Substitutions in a Minibinder Against a STAS Domain Protein

The target is a STAS domain-containing protein from Streptomyces.

Target sequence: MYLSNYHIADRLVIEVPEIIDIANTGQVAAGLEDLLRAPAANGVVIDLRAPIITVAGLQTLLSCQRTAREHGVTLSVAADRPMVRKAFRLTGVHRTIPVHSSLADALAAA

Starting binder sequence: MTLRELIKKLIKKAKKKKNDKAVYELEALDKNGVDNAENADLAFLAILIAEDDDDDDDDVRELFRYLVS

Predicted starting complex, target first:
């Protein structure tokens, strides 16, 4: 799956506009993993635009975090929808993957 | 605590909160005895939508850990 992406300074931003669910998680994971193997950047920010996230989505992000660590690349998430941030908190994923309420905040936290 | 014991505990909590959707989806997980990704997603969503802002529910976090392990 192609994921829109661009660089801001030394960071790669990857846009995920759709809900990650059981139907697309494999395609989204493949797209993210490809970018994480050679990001041409010191850090990656995943910009989640969807209104919700599922267990499958959180699992995909945790897998991406492992890949990022393997390649010496930091990974963080921007999620402007409060239900998405609530899902991170409820599951404890926010302790493993930093999540921010905006892309600007995620980029500033570097 | 076993996964089945954890699911039964969560069912009791969902019944107390009268969260019928969470009860239904959690009972489906218990009954099937299978790590079904669709049932897991639906149970999690039902809990997420109904929960008042509880930053780190130990039981929900533990269920999540079982499901992604």
């Amino acid at each position: 799956m192609y994921l829109s992406n661009y660089h801001i300074a030394d960071r790669l931003v990857i846009e995920v506009p759709e809900i990650i669910d059981i139907a697309n998680t494999g395609q989204v994971a493949a797209g993210l993993e490809d970018l994480l193997r050679a990001p041409a950047a010191n850090g990656v920010v995943i910009d989640l635009r969807a209104p919700i996230i599922t267990v499958a989505g959180l699992q995909t992000l945790l897998s991406c975090q492992r890949t990022a660590r393997e390649h010496g690349v930091t990974l963080s998430v921007a999620a402007d929808r409060p239900m998405v941030r609530k899902a991170f908190r409820l599951t404890g994923v926010h302790r493993t993957i930093p999540v921010h309420s905006s892309l600007a905040d995620a980029l500033a936290a570097a | 605590m076993t996964l089945r014991e954890l699911i039964k505990k969560l069912i009791k909590k969902a019944k107390k909160k009268k969260n019928d959707k969470a009860v239904y989806e959690l009972e489906a997980l218990d009954k099937n005895g299978v790590d079904n990704a669709e049932n897991a997603d639906l149970a999690f969503l039902a809990i997420l939508i109904a929960e008042d802002d509880d930053d780190d529910d130990d039981d929900v976090r533990e269920l999540f850990r079982y499901l992604v392990s």

All structures and binding effects here are computed predictions, not measurements, and may be mistaken.

What happens when the starting binder's alanine 40, which grazes target Val55, is changed to serine? The mutant is predicted to diminish binding sharply, and no reliable complex emerges. So slight a contact explains little, though serine may destabilize the binder's third helix. The starting design remains the running best.

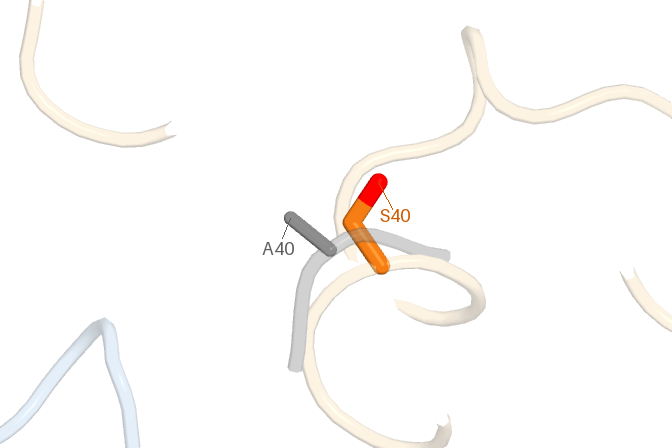
Alanine 40 to serine, with the old side chain gray and the new one orange; target residues, blue in the close-ups, are too distant to appear here. These views use one predicted model apiece and draw its polar contacts as dashes; the text follows the consensus of the predictions, so the two can differ.

What about leucine 45 to glutamine together with glutamate 51 to phenylalanine? Leu45 brushes target Ile52 and Ile53, while the backbone of Glu51 hydrogen-bonds to target Lys86. The pair is predicted to be tolerated, without earning a place. Gln45 bonds to the target's Ile53 backbone and Phe51 keeps the Lys86 bond, but losses at binder Asp41 and Phe64 may offset the gain.

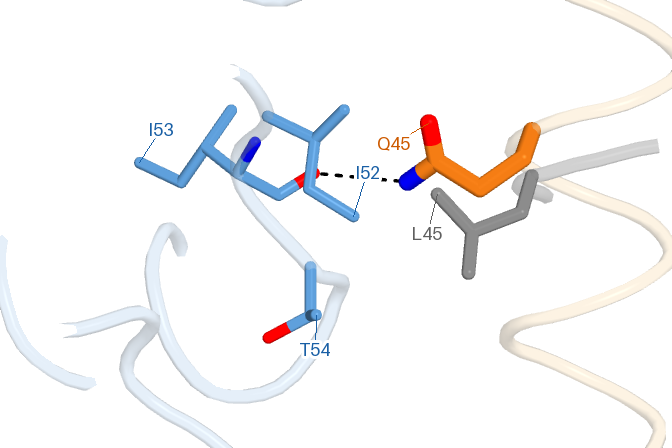
Leucine 45 to glutamine, beside target Ile52, Ile53 and Thr54.

How does leucine 67 to glycine fare? Leu67, in the binder's fourth helix, rests against target Val55. The substitution is predicted to be severely damaging, leaving the binder's placement uncertain. Glycine probably both removes a hydrophobic contact and loosens the helix.

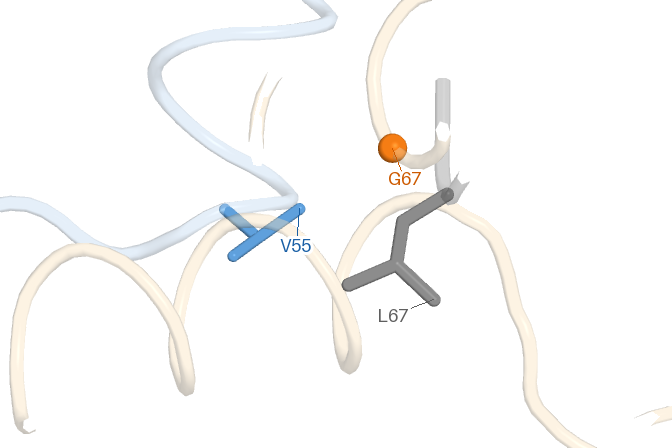
Leucine 67 to glycine, overlaid on the earlier pose near target Val55.

What follows from alanine 37 to glycine, glutamate 38 to alanine, leucine 48 to proline and aspartate 55 to glutamate? Ala37 and Glu38 lie against target Ile22, and Asp55 skims target Arg89 and Leu90. Leu48 contacts target Met83, Lys86 and Ala87, its backbone bonding to Lys86. The set is predicted to diminish binding greatly, with no dependable pose. Proline and glycine could both disrupt the third helix, but the substitutions cannot be judged separately.

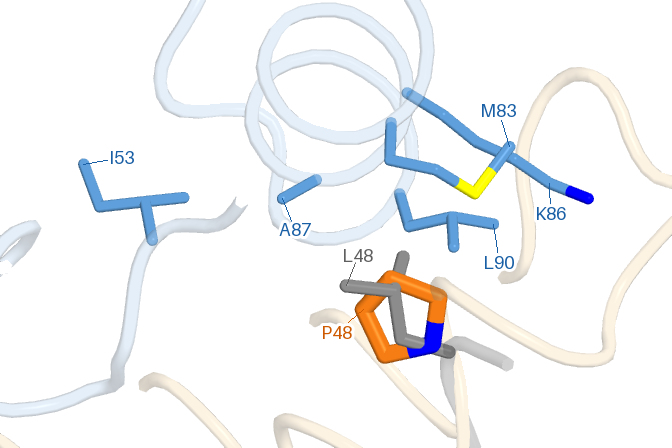
Leucine 48 to proline, with target Ile53, Met83, Lys86, Ala87 and Leu90.

What is the effect of aspartate 55 to leucine with arginine 61 to serine? Asp55 lightly touches target Arg89 and Leu90. Arg61 lies on target Thr91 and Gly92, near the similarly charged Arg95. This mutant is predicted to be very damaging and yields no trustworthy complex. Any relief of repulsion may be outweighed by lost packing or an altered binder loop.

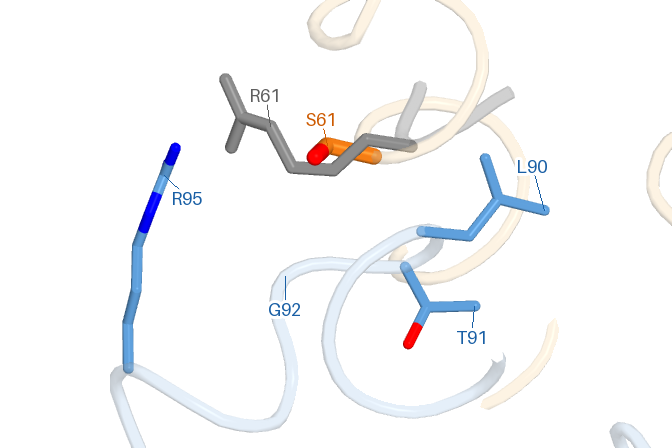
Arginine 61 to serine, overlaid on the earlier pose by target Leu90, Thr91, Gly92 and Arg95.

How do alanine 40 to leucine and glutamate 51 to aspartate behave together? Ala40 just reaches target Val55, and Glu51 bonds through its backbone to target Lys86. They are predicted to diminish binding. Leu40 presses against Val55 and Asp51 retains the bond, but binder Asp41 loses its packing on target Thr54, as does Phe44 on target Leu58. The bulkier leucine may nudge the helix away.

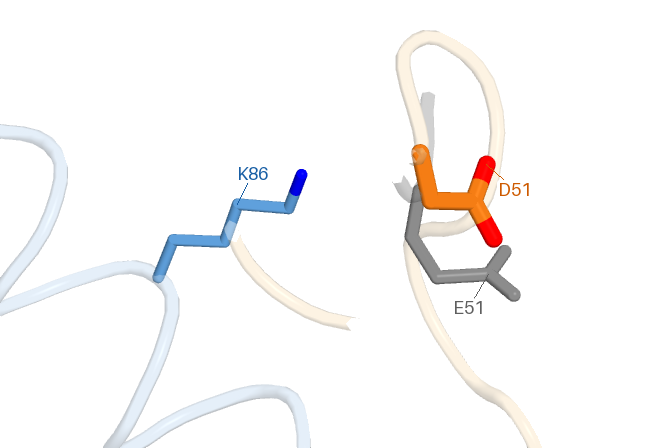
Glutamate 51 to aspartate, next to target Lys86.

What does aspartate 41 to asparagine do? Asp41 sits against target Ile22 and Thr54 and hydrogen-bonds to the backbone of target Val55 and Ala56. The substitution is predicted to be neutral and is not kept. Asn41 gives up the packing but preserves the backbone bonds, suggesting that this site needs a hydrogen-bond acceptor more than a charge.

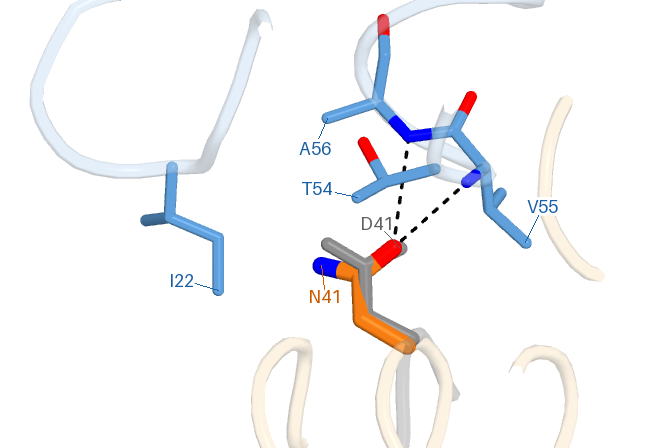
Aspartate 41 to asparagine, with target Ile22, Thr54, Val55 and Ala56.

What comes of asparagine 39 to alanine plus leucine 45 to glutamine? Asn39 has no lasting target contact, and Leu45 only brushes target Ile52 and Ile53. The pair is predicted to boost binding and becomes the running best. Gln45 again bonds to the target's Ile53 backbone, which leucine's side chain cannot do, while binder Leu48 shifts toward target Leu90. Ala39 stays out of contact but may steady the helix, so the credit cannot be divided.

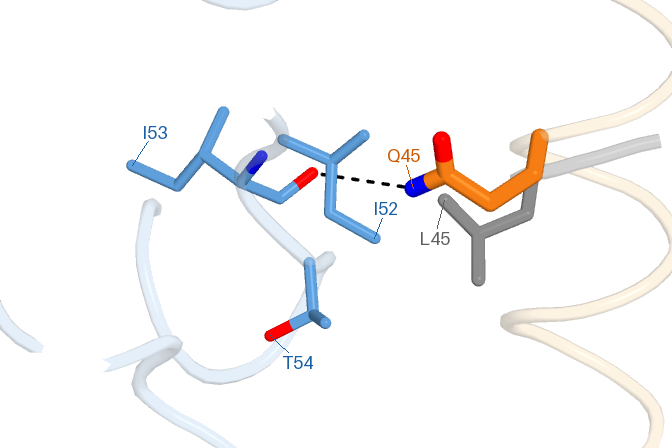
Leucine 45 to glutamine, alongside target Ile52, Ile53 and Thr54.

How does valine 68 to histidine compare? Val68 leans on target Gln59 and bonds to it through the backbone. Histidine is predicted to be damaging. It touches target Gln59 and Leu62, while the backbone bond passes to binder Leu67. A polar ring may be a poor partner for the hydrophobic surface around Leu62.

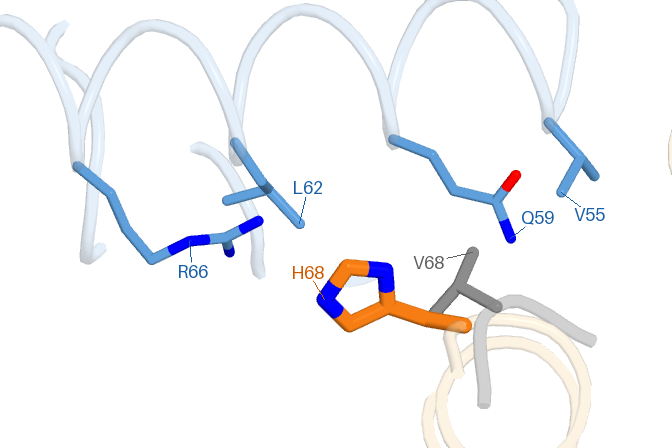
Valine 68 to histidine, among target Val55, Gln59, Leu62 and Arg66.

What results from aspartate 41 to arginine, leucine 48 to methionine, aspartate 56 to isoleucine and leucine 67 to methionine? Asp41 touches target Thr54 and bonds to the Val55 backbone, and Leu48 engages target Lys86, Ala87 and Leu90. Asp56 now has no stable contact, and Leu67 rests on target Val55. The combination is predicted to diminish binding drastically, giving no credible pose. Arginine is one suspect, since its side chain cannot accept the backbone hydrogen bond.

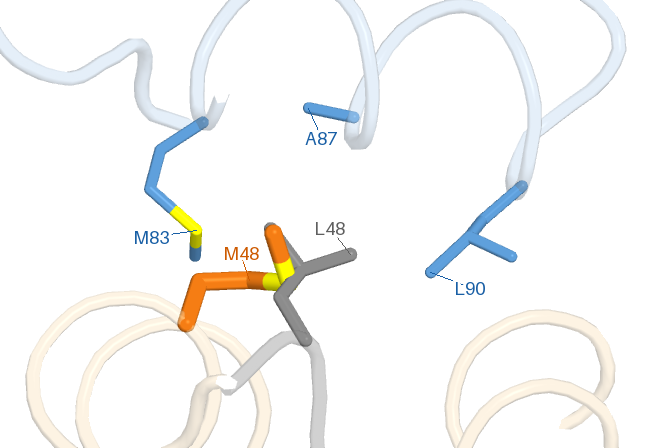
Leucine 48 to methionine, near target Met83, Ala87 and Leu90.

What about aspartate 53 to alanine with phenylalanine 64 to asparagine? Asp53 touches target Lys86 and forms a salt bridge with Arg89. Phe64 covers target Val55, Leu58, Leu62, Thr91 and Val93. The mutant is predicted to be highly damaging, and the binder finds no convincing position. Losing either the charge pair or the broad hydrophobic cover could account for this.

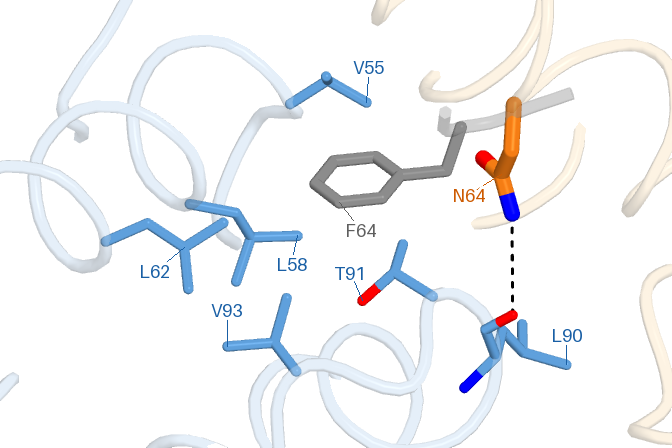
Phenylalanine 64 to asparagine, facing target Val55, Leu58, Leu62, Leu90, Thr91 and Val93.

How does the binder respond to alanine 37 to tryptophan, aspartate 41 to asparagine, aspartate 52 to glutamate and aspartate 53 to glutamate? On the target, Ala37 grazes Ile22, Asp41 holds Thr54 and the Val55 backbone, Asp52 grazes Leu90, and Asp53 meets Lys86 and Arg89. Together they are predicted to diminish binding. Trp37 lies on target Ile22 and Val55, and Asn41 keeps its bond. Glu53 retains the Arg89 salt bridge but leaves Lys86, Glu52 drifts out of contact, and Val68 loses its bond to target Gln59. The longer acidic side chains may fit the loop less well.

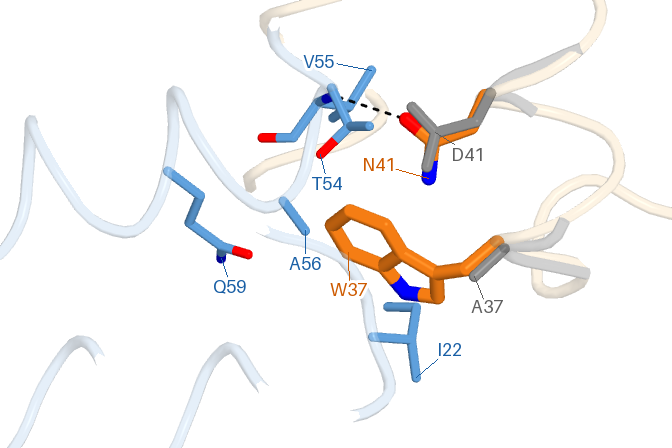
Aspartate 41 to asparagine and alanine 37 to tryptophan, with target Ile22, Thr54, Val55, Ala56 and Gln59.

What is the effect of alanine 28 to aspartate, aspartate 41 to asparagine, arginine 65 to aspartate and valine 68 to leucine? Ala28 and Arg65 have no regular target contact, Asp41 holds target Thr54 and Val55, and Val68 meets target Gln59. The set is predicted to be advantageous, making it the running best. Leu68 reaches target Leu58, Leu62 and Thr91, while binder Phe64 withdraws from target Val55 and Leu58. Asn41 keeps the old contacts, Asp65 skims target Thr91, and Asp28 stays clear. Leucine's hydrophobic reach is a plausible cause, though it is not tested alone.

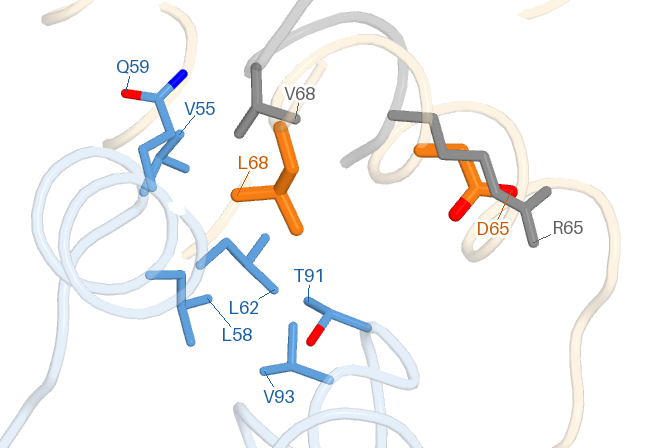
Valine 68 to leucine and arginine 65 to aspartate, by target Leu58, Gln59, Leu62 and Thr91.

What happens with isoleucine 47 to methionine and glutamate 51 to leucine? Ile47 brushes target Leu90, while Glu51 now lies against it and still bonds to target Lys86. This pair is predicted to be strongly damaging. Leu51 preserves the glutamate's contacts, but Met47 loses touch, binder Leu48 leaves target Leu90, and Leu68 leaves target Leu58. The helices may have shifted, though Phe64 gains packing and the contacts do not explain so large a drop.

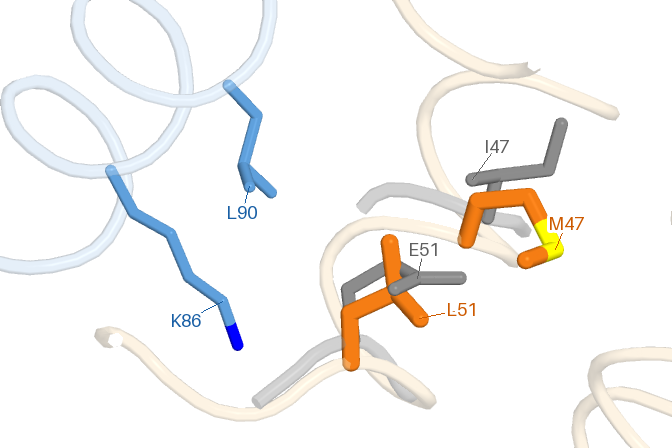
Glutamate 51 to leucine and isoleucine 47 to methionine, near target Lys86 and Leu90.

How does glutamate 51 to phenylalanine do alone? Glu51 touches target Leu90 and bonds through its backbone to Lys86. The substitution is predicted to boost binding and joins the running best. Phe51 keeps these contacts, binder Asp53 settles against target Lys86 and Arg89, and Asp56 forms a salt bridge with target Arg95. The ring may position the loop better, although its earlier neutral showing with Gln45 suggests that the benefit depends on the surrounding sequence.

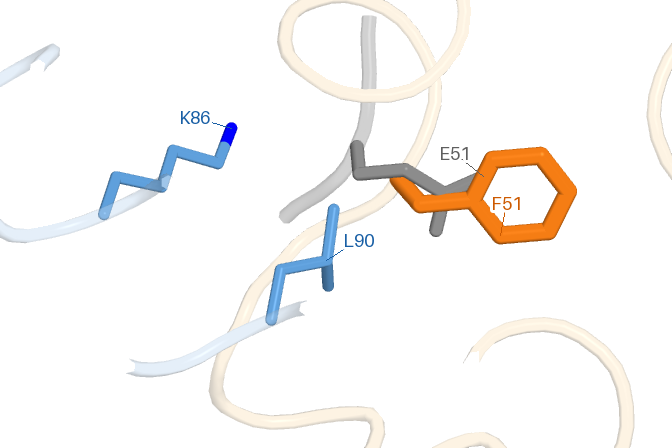
Glutamate 51 to phenylalanine, beside target Lys86 and Leu90.

What follows from aspartate 52 to methionine with aspartate 53 to serine? Asp52 skims target Lys86 and Leu90, while Asp53 rests on Lys86 and pairs with Arg89. The mutant is predicted to diminish binding steeply. Met52 reaches target Met83 and bonds through its backbone to Lys86, and binder Asp55 pairs with that lysine. However, Ser53 only grazes Lys86, and the salt bridges to target Arg89 and Arg95 vanish, probably costing more than the new contacts supply.

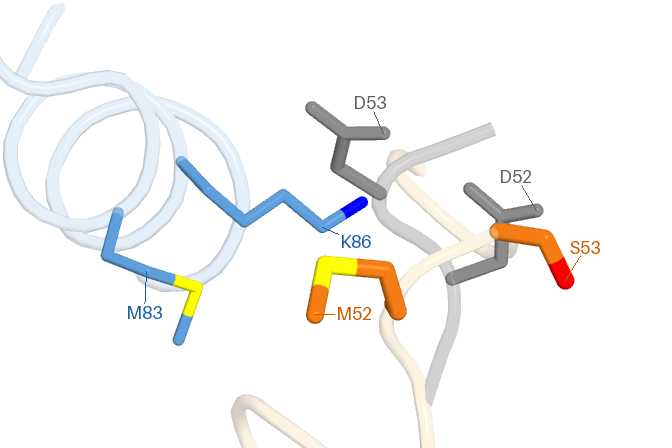
Aspartate 53 to serine and aspartate 52 to methionine, with the old binder overlaid on the new pose by target Met83 and Lys86.

What about leucine 48 to valine and arginine 61 to phenylalanine? Leu48 contacts target Met83, Ala87 and Leu90 and bonds to Lys86. Arg61 bonds to the backbone of target Arg89 and Leu90 and lies on Thr91 and Gly92, near Arg95. The pair is predicted to be tolerated, leaving the running best unchanged. Val48 keeps much of leucine's footprint, and Phe61 spreads over target Leu90, Thr91, Gly92 and Arg95. Added packing and reduced repulsion may balance the lost hydrogen bonds.

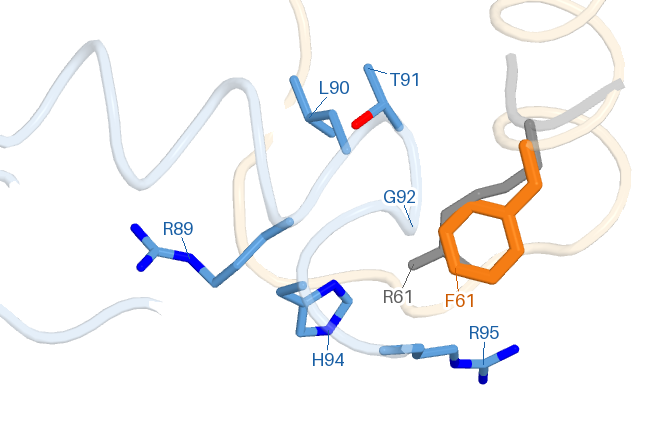
Arginine 61 to phenylalanine, against target Arg89, Leu90, Thr91, Gly92 and Arg95.

How do arginine 61 to isoleucine and phenylalanine 64 to threonine fare? Arg61 bonds to the backbone of target Arg89 and Leu90 and touches Thr91 and Gly92, while Phe64 now rests only on Thr91. The mutant is predicted to be damaging. Ile61 keeps the packing without the bonds, and Thr64 stays on Thr91 and bonds to the Leu90 backbone. Binder Leu67 and Leu68 lose target Gln59 and Leu62, respectively, so the smaller side chains may seat the fourth helix less well.

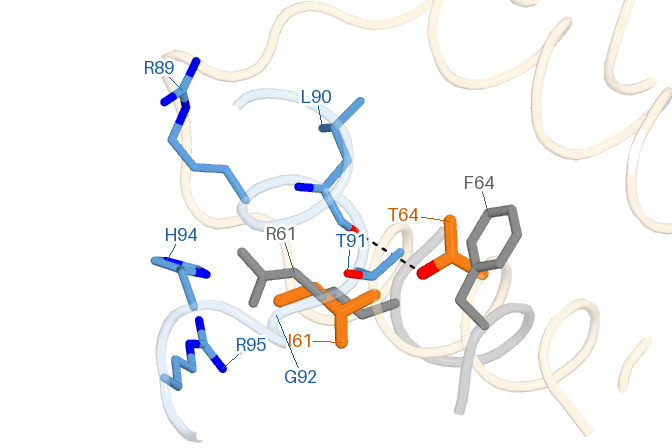
Arginine 61 to isoleucine and phenylalanine 64 to threonine, with target Arg89, Leu90, Thr91, Gly92 and Arg95.

What comes of aspartate 56 to valine with tyrosine 66 to leucine? Asp56 forms a salt bridge with target Arg95, and Tyr66 makes no consistent target contact. The pair is predicted to be advantageous and becomes the running best. Val56 trades the salt bridge for contact with target Leu90, which binder Phe64 also reaches. Covering this leucine may be worth more than an intermittent charge pair, though Leu66, still out of contact, could help through the binder's fold.

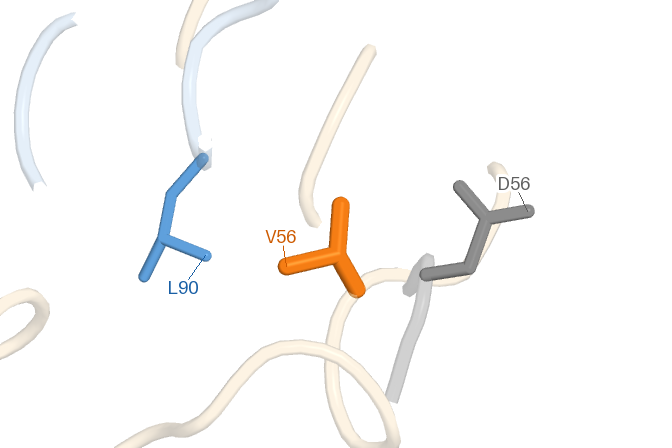
Aspartate 56 to valine, with the old binder overlaid on the new pose near target Leu90.

That mutant is the best overall, with a confidently modelled interface and much better predicted binding than the starting design. It carries Asp28, Ala39, Asn41, Gln45, Phe51, Val56, Asp65, Leu66 and Leu68.

Final binder sequence: MTLRELIKKLIKKAKKKKNDKAVYELEDLDKNGVDNAEAANLAFQAILIAFDDDDVDDDVRELFDLLLS

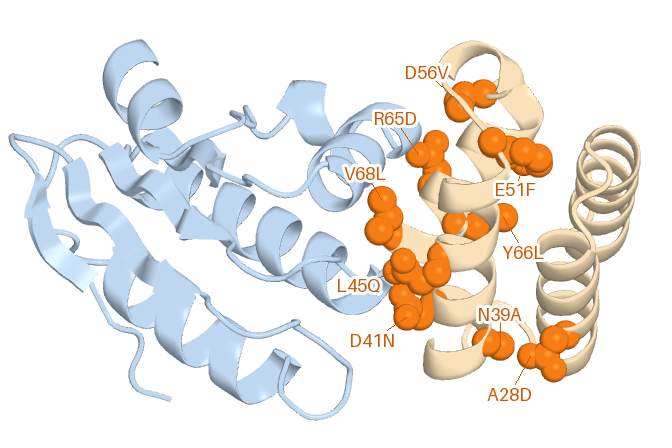
The final complex, with the target pale blue, the binder pale orange and the side chains that differ from the start as orange spheres.

The predictions favor hydrophobic cover for the target's Val55, Leu58, Ala87, Leu90 and Thr91. Binder Phe44, which is never varied, spans much of this surface, supported by Leu48, Val56, Phe64 and Leu68. Around that core, they favor a short hydrogen-bond acceptor at binder position 41 for the target's Val55 backbone, glutamine at 45 for its Ile53 backbone, and aspartate at 53 for its Arg89. Phenylalanine suits position 51 in the later design, and binder backbone groups hold target Lys86 and Gln59.

The predictions argue against serine at binder position 40, glycine at 67 and histidine at 68. Less certainly, because these come with other substitutions, they disfavor proline or glycine in the third helix, arginine at 41, loss of the charge at 53 and small polar residues at 64.